# A minibinder on the helix and strand of a plasmid stabilization protein

The binder covered a surface of a bacterial plasmid stabilization protein formed by two helical stretches and a neighbouring strand. The first helix of this 84-residue minibinder lay along the target helices, with the following loop beside the strand. All structures and binding outcomes here were computed, not measured.

Target sequence: MRRSTNTRLSIVSRYYTLSAKAQRDIHSIAKQSMANFGEMQTREYVTGLKEVLGGLAINPDKGKSFTNKSDQREYCYLRYMSHVVYYRQRERDIFIIRILHRRMLPERHL

Starting binder: MDRELLKQVLVGYFILLEFKASNDGWEAFYEYFLRDFIETLGRYGVAREYYRRVEEAARREDHEAVLRITEELIESLRERIRRQ

This is the structural model for those sequences.
Amino acid sequence: MRRSTNTRLSIVSRYYTLSAKAQRDIHSIAKQSMANFGEMQTREYVTGLKEVLGGLAINPDKGKSFTNKSDQREYCYLRYMSHVVYYRQRERDIFIIRILHRRMLPERHL
Amino acid sequence: MDRELLKQVLVGYFILLEFKASNDGWEAFYEYFLRDFIETLGRYGVAREYYRRVEEAARREDHEAVLRITEELIESLRERIRRQ
């Protein structure tokens, strides 16, 4: 928790970037959590997800790697509760590609 | 109706609270989080007054105002539900 905000606005999220699909994944996850588990669970899940992404940006080696058979490209991933965060390291950030339920096959959704 | 809207507003609020303008800047944050939220507010008559205020705050890139107006909407919806 090193990159705190203040009244002059610190730049804390510079280390990860969400793809358009990953942002929609976050929406879908929060909607499903609200429907299935309610307000408190959903707030905790969203807060925890944001913390995981921030921690991943600080230490991208936390995840594992695999080669996606569909496109022969290498991806990184990290499990968070019932979901898996799929990402790639780039020159200046990590790029969050998708956040998929752990039962989903990644080669169909990357 | 008011209960379903409250759930949708709360989902948007939790996301907005945690995912502020990022490395991509305000335009990406608006495109991927705020636009859907604002459009949702626009679909409900009871939220129409708040929709306009949130949209104006978003155009000013005033994240704190967006949060504050959303909190006002949440409280308003809770009061309406209590009266039912």

On the binder's helix 1, K7, L10 and V11 gathered around target M34, F14 lay against E39, T42 and R43, and I15 against I26, H27 and A30. Binder E18 hydrogen-bonded to target T47, while F19 reached L18, I26, K50 and L53. Y32 and F33 of helix 2 met target Q23, and R78 of helix 4 formed a salt bridge with E39. Each step mutated the parent sequence, the best binder up to that point.

## Helix 1 and its flanking contacts

With K7P/F14M/I15V/F19L, predicted association with the target deteriorated. Binder M14 lost target E39, V15 kept only H27, and L19 traded the hydrophobic L18, I26 and L53 for Q23. Smaller side chains plausibly covered less of this surface, although proline may also have strained the helix.

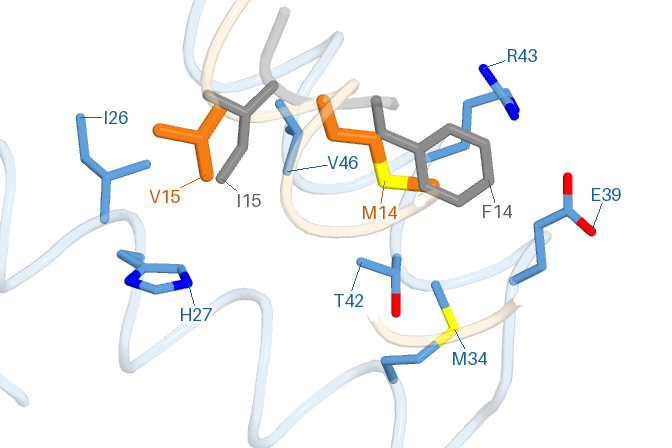
F14M and I15V near target I26, H27, T42 and R43, with old side chains gray, new ones orange and target residues blue. Only one of the repeated predictions is pictured each time, with dashes for its possible hydrogen bonds; only those that persist from model to model count as bonds in the text.

The E18K/R78K variant was predicted to perform far worse than the parent sequence, and could not be placed reliably on the target. Binder E18 had lain against target K50, so a lysine there may have been repelled. The mutation at 78 conserved charge, but neither change was tested alone.

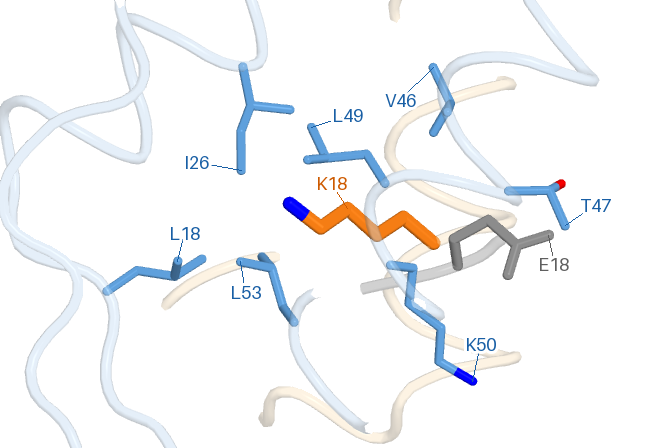
E18K, laid onto the parent's pose, near target V46, T47 and K50.

For D24Q/Y32L, modelled binding held steady, and the parent was kept. In the loop, binder D24 had only grazed target T17 and L18, whereas Q24 rested against Y15. L32 exchanged target A20 and Q23 for R24 and H27, suggesting that this position could find alternative partners.

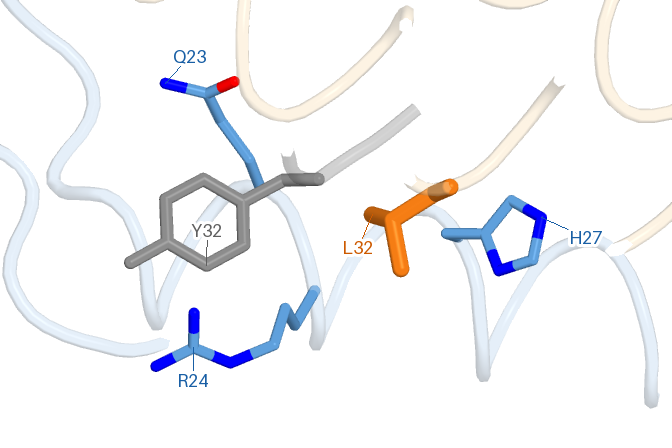
Y32L near target Q23, R24 and H27, with the old binder laid onto the new pose.

I15A/D36G gave what was probably a weaker binder, by prediction. Alanine kept target H27 but no longer reached I26 or A30, and binder E18 lost its hydrogen bond to T47. G36 gave up only a faint contact with H27, though glycine can also loosen a helix.

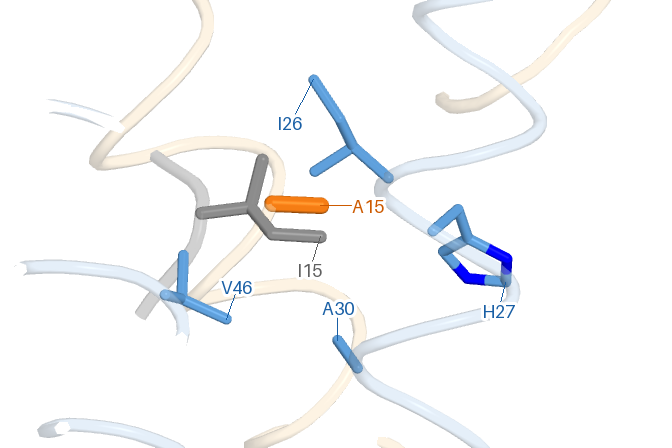
I15A beside target I26, H27 and A30.

With E18A/Y32I, computed association seemed to hold, and the parent again stayed. Binder A18 merely brushed target V46, T47 and K50, while I32 lay against Q23 and H27. The glutamate's hydrogen bond to T47 thus appeared dispensable, at least in this combination.

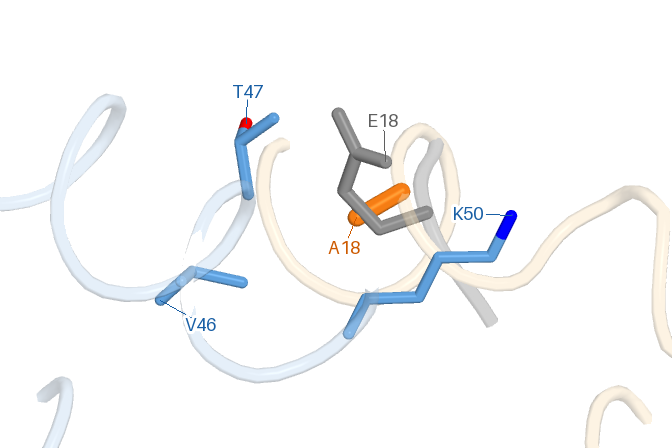
E18A facing target V46, T47 and K50.

## The hydrophobic face and its rim

V11D/F19V/Y32R/F33L performed far worse than the parent in the predictions. The binder adopted a different pose, grazing distant target residues such as Y86 and R103, and V19 had no consistent partner. A charge in place of V11, which had fitted against target A30, K31 and M34, and the loss of the ring at 19 were both plausible causes.

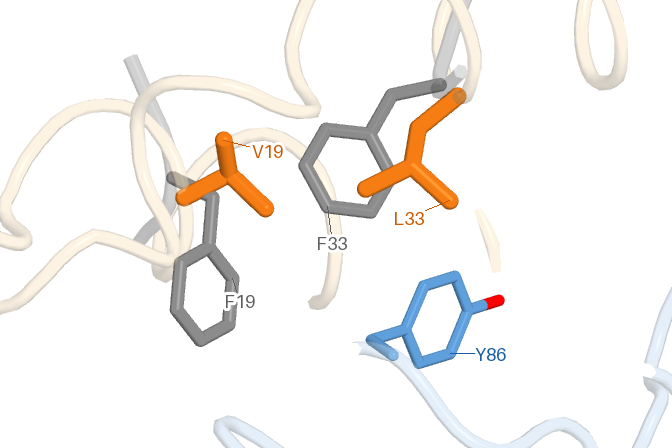
F19V and F33L with target Y86, the old binder laid onto the new pose.

For L17F/F19Q/S22D/F33L, predicted binding fell sharply. The pose shifted, and binder Q19 only skimmed target Y16 and L18, leaving I26 and L53 behind. F17 remained peripheral, D22 found no lasting partner, and L33 moved to target H27. A polar amide was probably a poor substitute for phenylalanine on this hydrophobic patch.

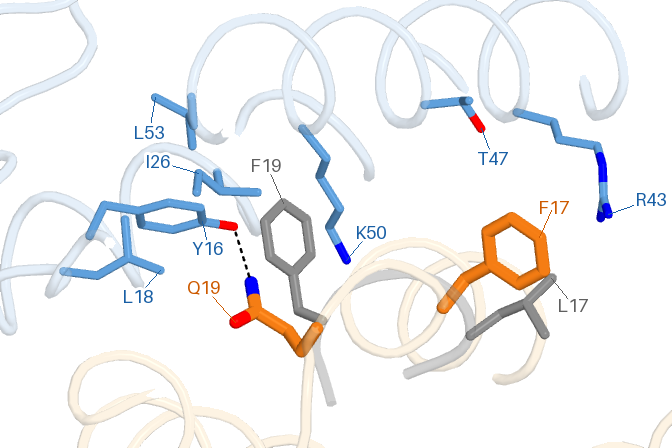
F19Q and L17F near target Y16, L18, R43 and K50.

E18S/R78V was expected to be a much weaker binder. Valine could not maintain the salt bridge to target E39, and in a shifted pose binder S18 lay against target I26. Since alanine had been tolerated at 18, the lost bridge was the more suggestive explanation, though it was not isolated.

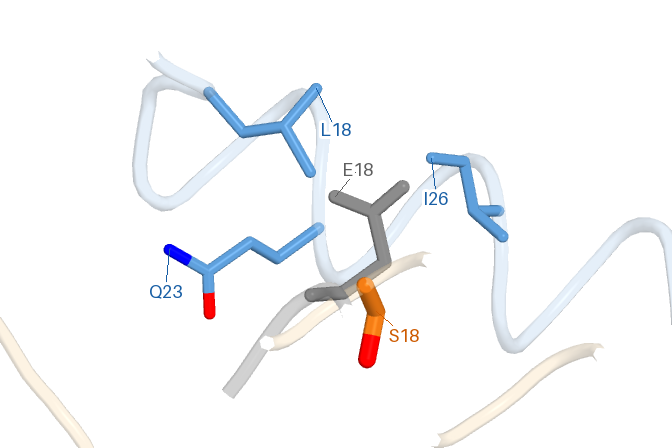
E18S near target L18, Q23 and I26, with the old binder laid onto the new pose.

With L10V/F33N, modelled association deteriorated. Binder V10 still met target M34 and E39, but N33 only brushed Q23, against which the phenylalanine had rested. Either the missing ring or valine's shorter reach and lower helix propensity could have been responsible.

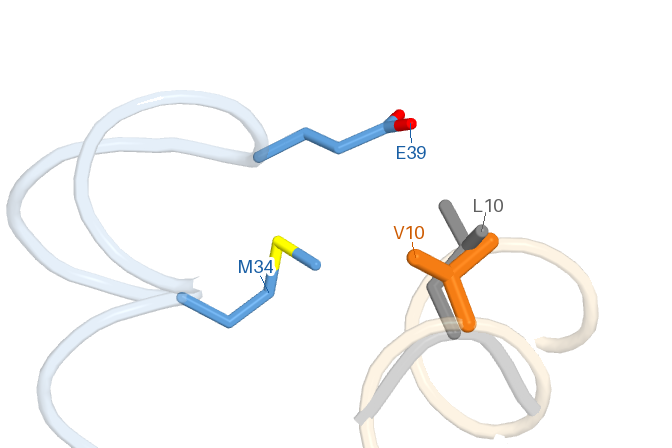
L10V against target M34 and E39.

## The loop and the target strand

The L17E/D24N variant was predicted to perform better than the parent sequence, and replaced it. Binder N24 settled against target T17 and L18 and hydrogen-bonded to the L18 backbone. Unlike aspartate, asparagine can donate a hydrogen bond, which may have suited the strand's edge. E17 only approached target K50, while binder E18 gained a hydrogen bond to Y16 and contact with I26.

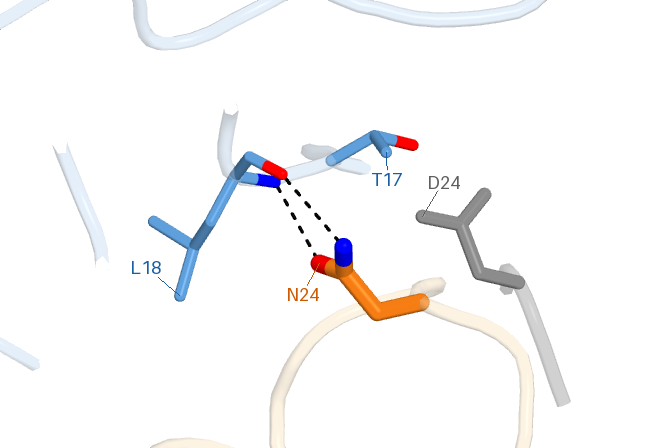
D24N beside target T17 and L18.

For E18F/N24Q, computed binding deteriorated. Binder F18 reached a pocket lined by target I26, V46, L49, K50 and L53, but lost the hydrogen bond to Y16. Q24 kept the bond to the L18 backbone while leaving T17. Binder F14 also lost target V46, so the ring may have crowded its neighbour.

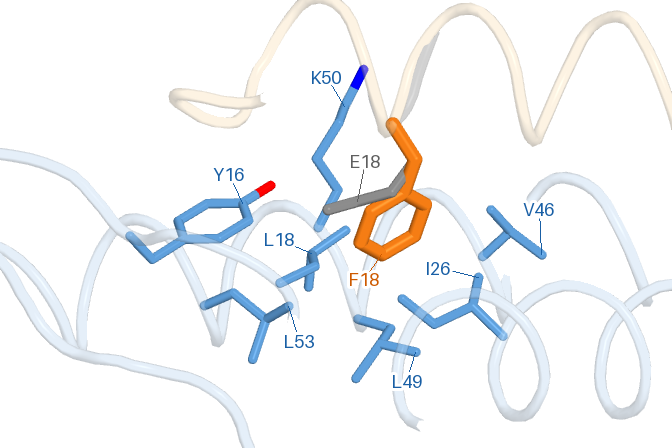
E18F among target Y16, I26, V46, L49, K50 and L53.

## Along the target helices

L10M/F14D/E18Q/F33Y was, by prediction, a far poorer binder, with no dependable placement. In the parent, binder F14 had covered target T42, R43 and V46. Putting a short, charged aspartate against that surface was the most drastic of these mutations and a likely contributor.

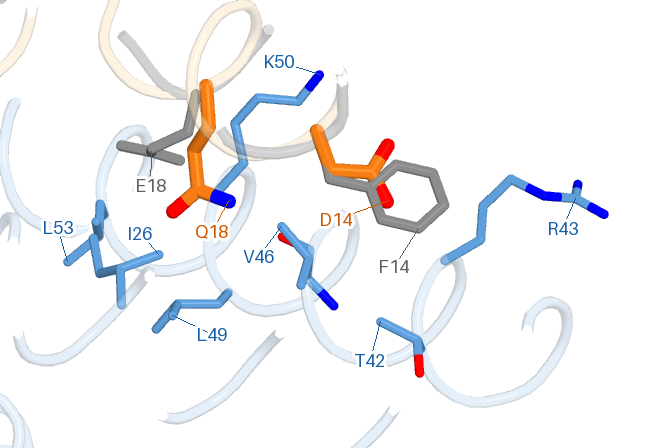
E18Q and F14D, laid onto the parent's pose, near target T42, R43, V46 and K50.

With K7V/V11L/E17L/Y32H, predicted association deteriorated greatly. Binder L11 kept target A30 and K31 but lost M34, and L17 carried no charge to complement K50. V7 and H32 retained their predecessors' partners. These modest contact changes did not explain the size of the drop.

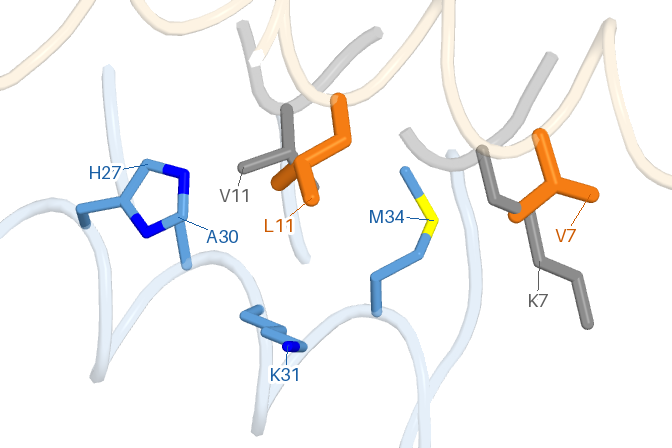
V11L and K7V near target A30, K31 and M34.

K7R/F14Q/Y32W/F33R fared far worse than the parent in the model, which settled on no credible arrangement. Binder position 14 had again become polar. In addition, R33 replaced the ring lying on target H27, bringing positive charge toward a helix that already carried R24 and K31.

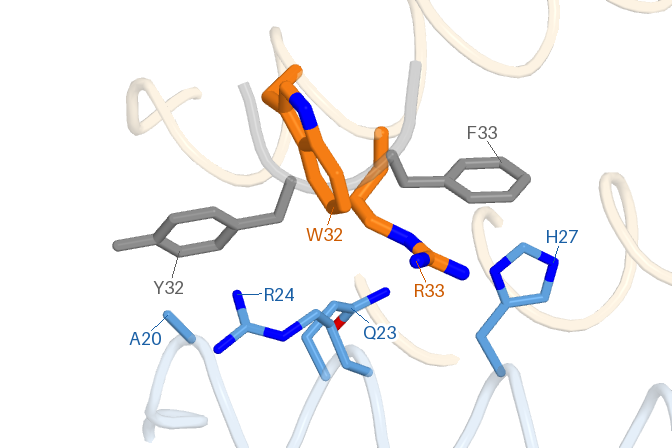
Y32W and F33R, laid onto the parent's pose, near target A20, Q23, R24 and H27.

## The pocket beside the strand and helix 2

For E17P/E18D, expected binding weakened. The shorter binder D18 only grazed target Y16 and K50, losing the hydrogen bond to Y16 and the contact with I26. P17 stayed marginal to the interface, and, lacking a backbone amide hydrogen, may have distorted helix 1.

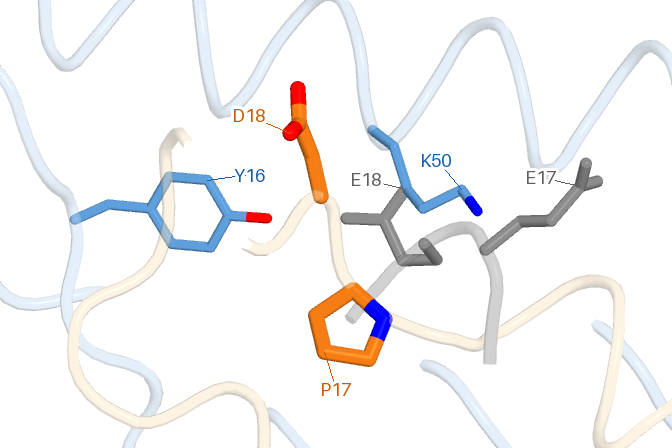
E18D and E17P near target Y16 and K50, with the old binder laid onto the new pose.

E18M/N24F was predicted to be a much worse binder. Binder M18 fitted against target I26, V46, L49 and K50, with a backbone hydrogen bond to Y16. F24, however, left the strand for target Q23 and forfeited the bond to L18. That loss may have outweighed any benefit from filling the pocket.

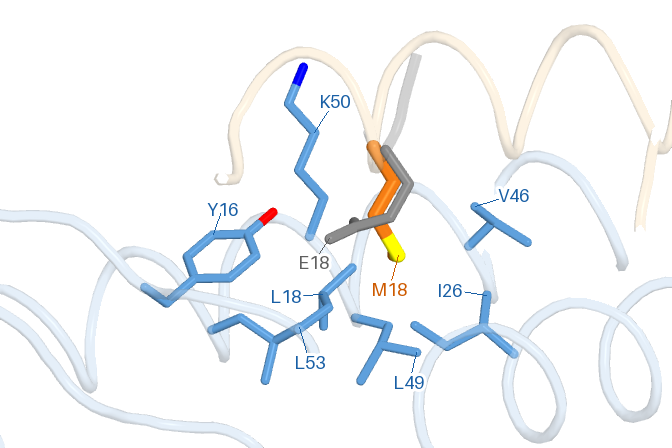
E18M among target Y16, I26, V46, L49 and K50.

With Y32F/F33S, computed association seemed to deteriorate. Binder F32 kept target A20 and Q23 without the hydroxyl, whereas S33 no longer held on to H27. The contacts therefore pointed to the missing ring at 33 as the likelier cause.

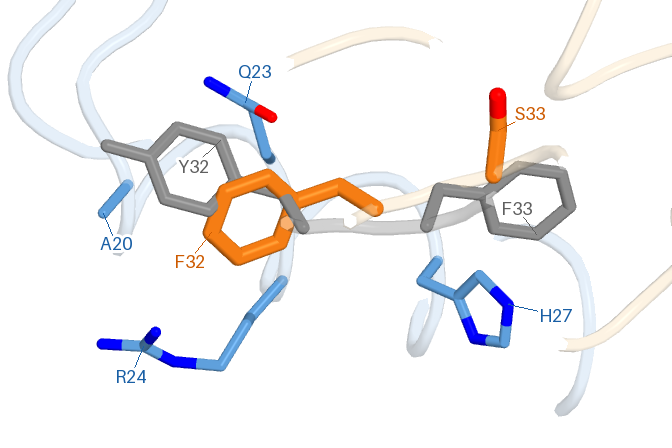
Y32F and F33S near target A20, Q23 and H27.

The I15V/E18I/Y51R/R78K variant was predicted to outperform the parent sequence, and was carried forward. Binder I18 lay against target Y16, I26, V46, L49 and K50 and made a backbone hydrogen bond to Y16, while E17 gained a salt bridge to K50. V15 kept only H27, R51 on helix 3 stayed clear of the target, and K78 preserved the bridge to E39 despite the nearby positive R43. Filling the pocket while retaining N24 was a plausible source of the gain, though no mutation was isolated.

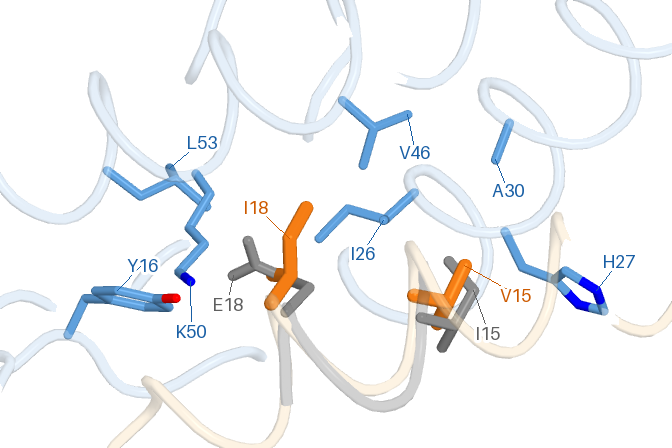
E18I and I15V near target Y16, I26, H27, V46 and K50.

## The interface as a whole

The best design overall combined L17E/D24N with I15V/E18I/Y51R/R78K. It had a confidently modelled interface and was predicted to bind better than the starting binder.

Final binder: MDRELLKQVLVGYFVLEIFKASNNGWEAFYEYFLRDFIETLGRYGVAREYRRRVEEAARREDHEAVLRITEELIESLKERIRRQ

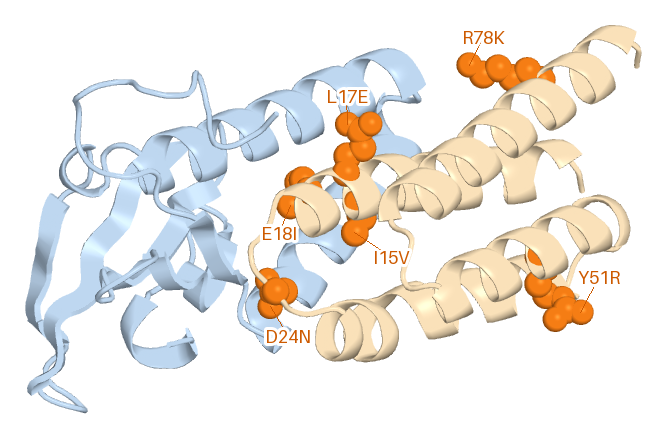
The final complex, with the target pale blue, the binder pale orange and side chains that differ from the start as orange spheres.

The predictions favored a hydrophobic face on binder helix 1: L10 and V11 around target M34, F14 across T42, R43 and V46, isoleucine or valine at 15 against H27, and F19 beside L18. At binder position 18, isoleucine suited the pocket of target I26, V46 and L49, although hydrophobicity alone was not enough, as the variants with phenylalanine or methionine and a changed N24 showed.

Around that face, they favored asparagine at binder position 24 for the target L18 backbone, glutamate at 17 for K50, a positive side chain at 78 for E39, and a ring at 33 over H27. Position 32 appeared more tolerant, accepting leucine or isoleucine.

The changes to avoid, all inferred from combined mutations, were polar residues at binder positions 11 or 14, smaller ones at 19 or 33, lysine at 18, proline in helix 1, and loss of either the loop's hydrogen bond to target L18 or the salt bridge to E39.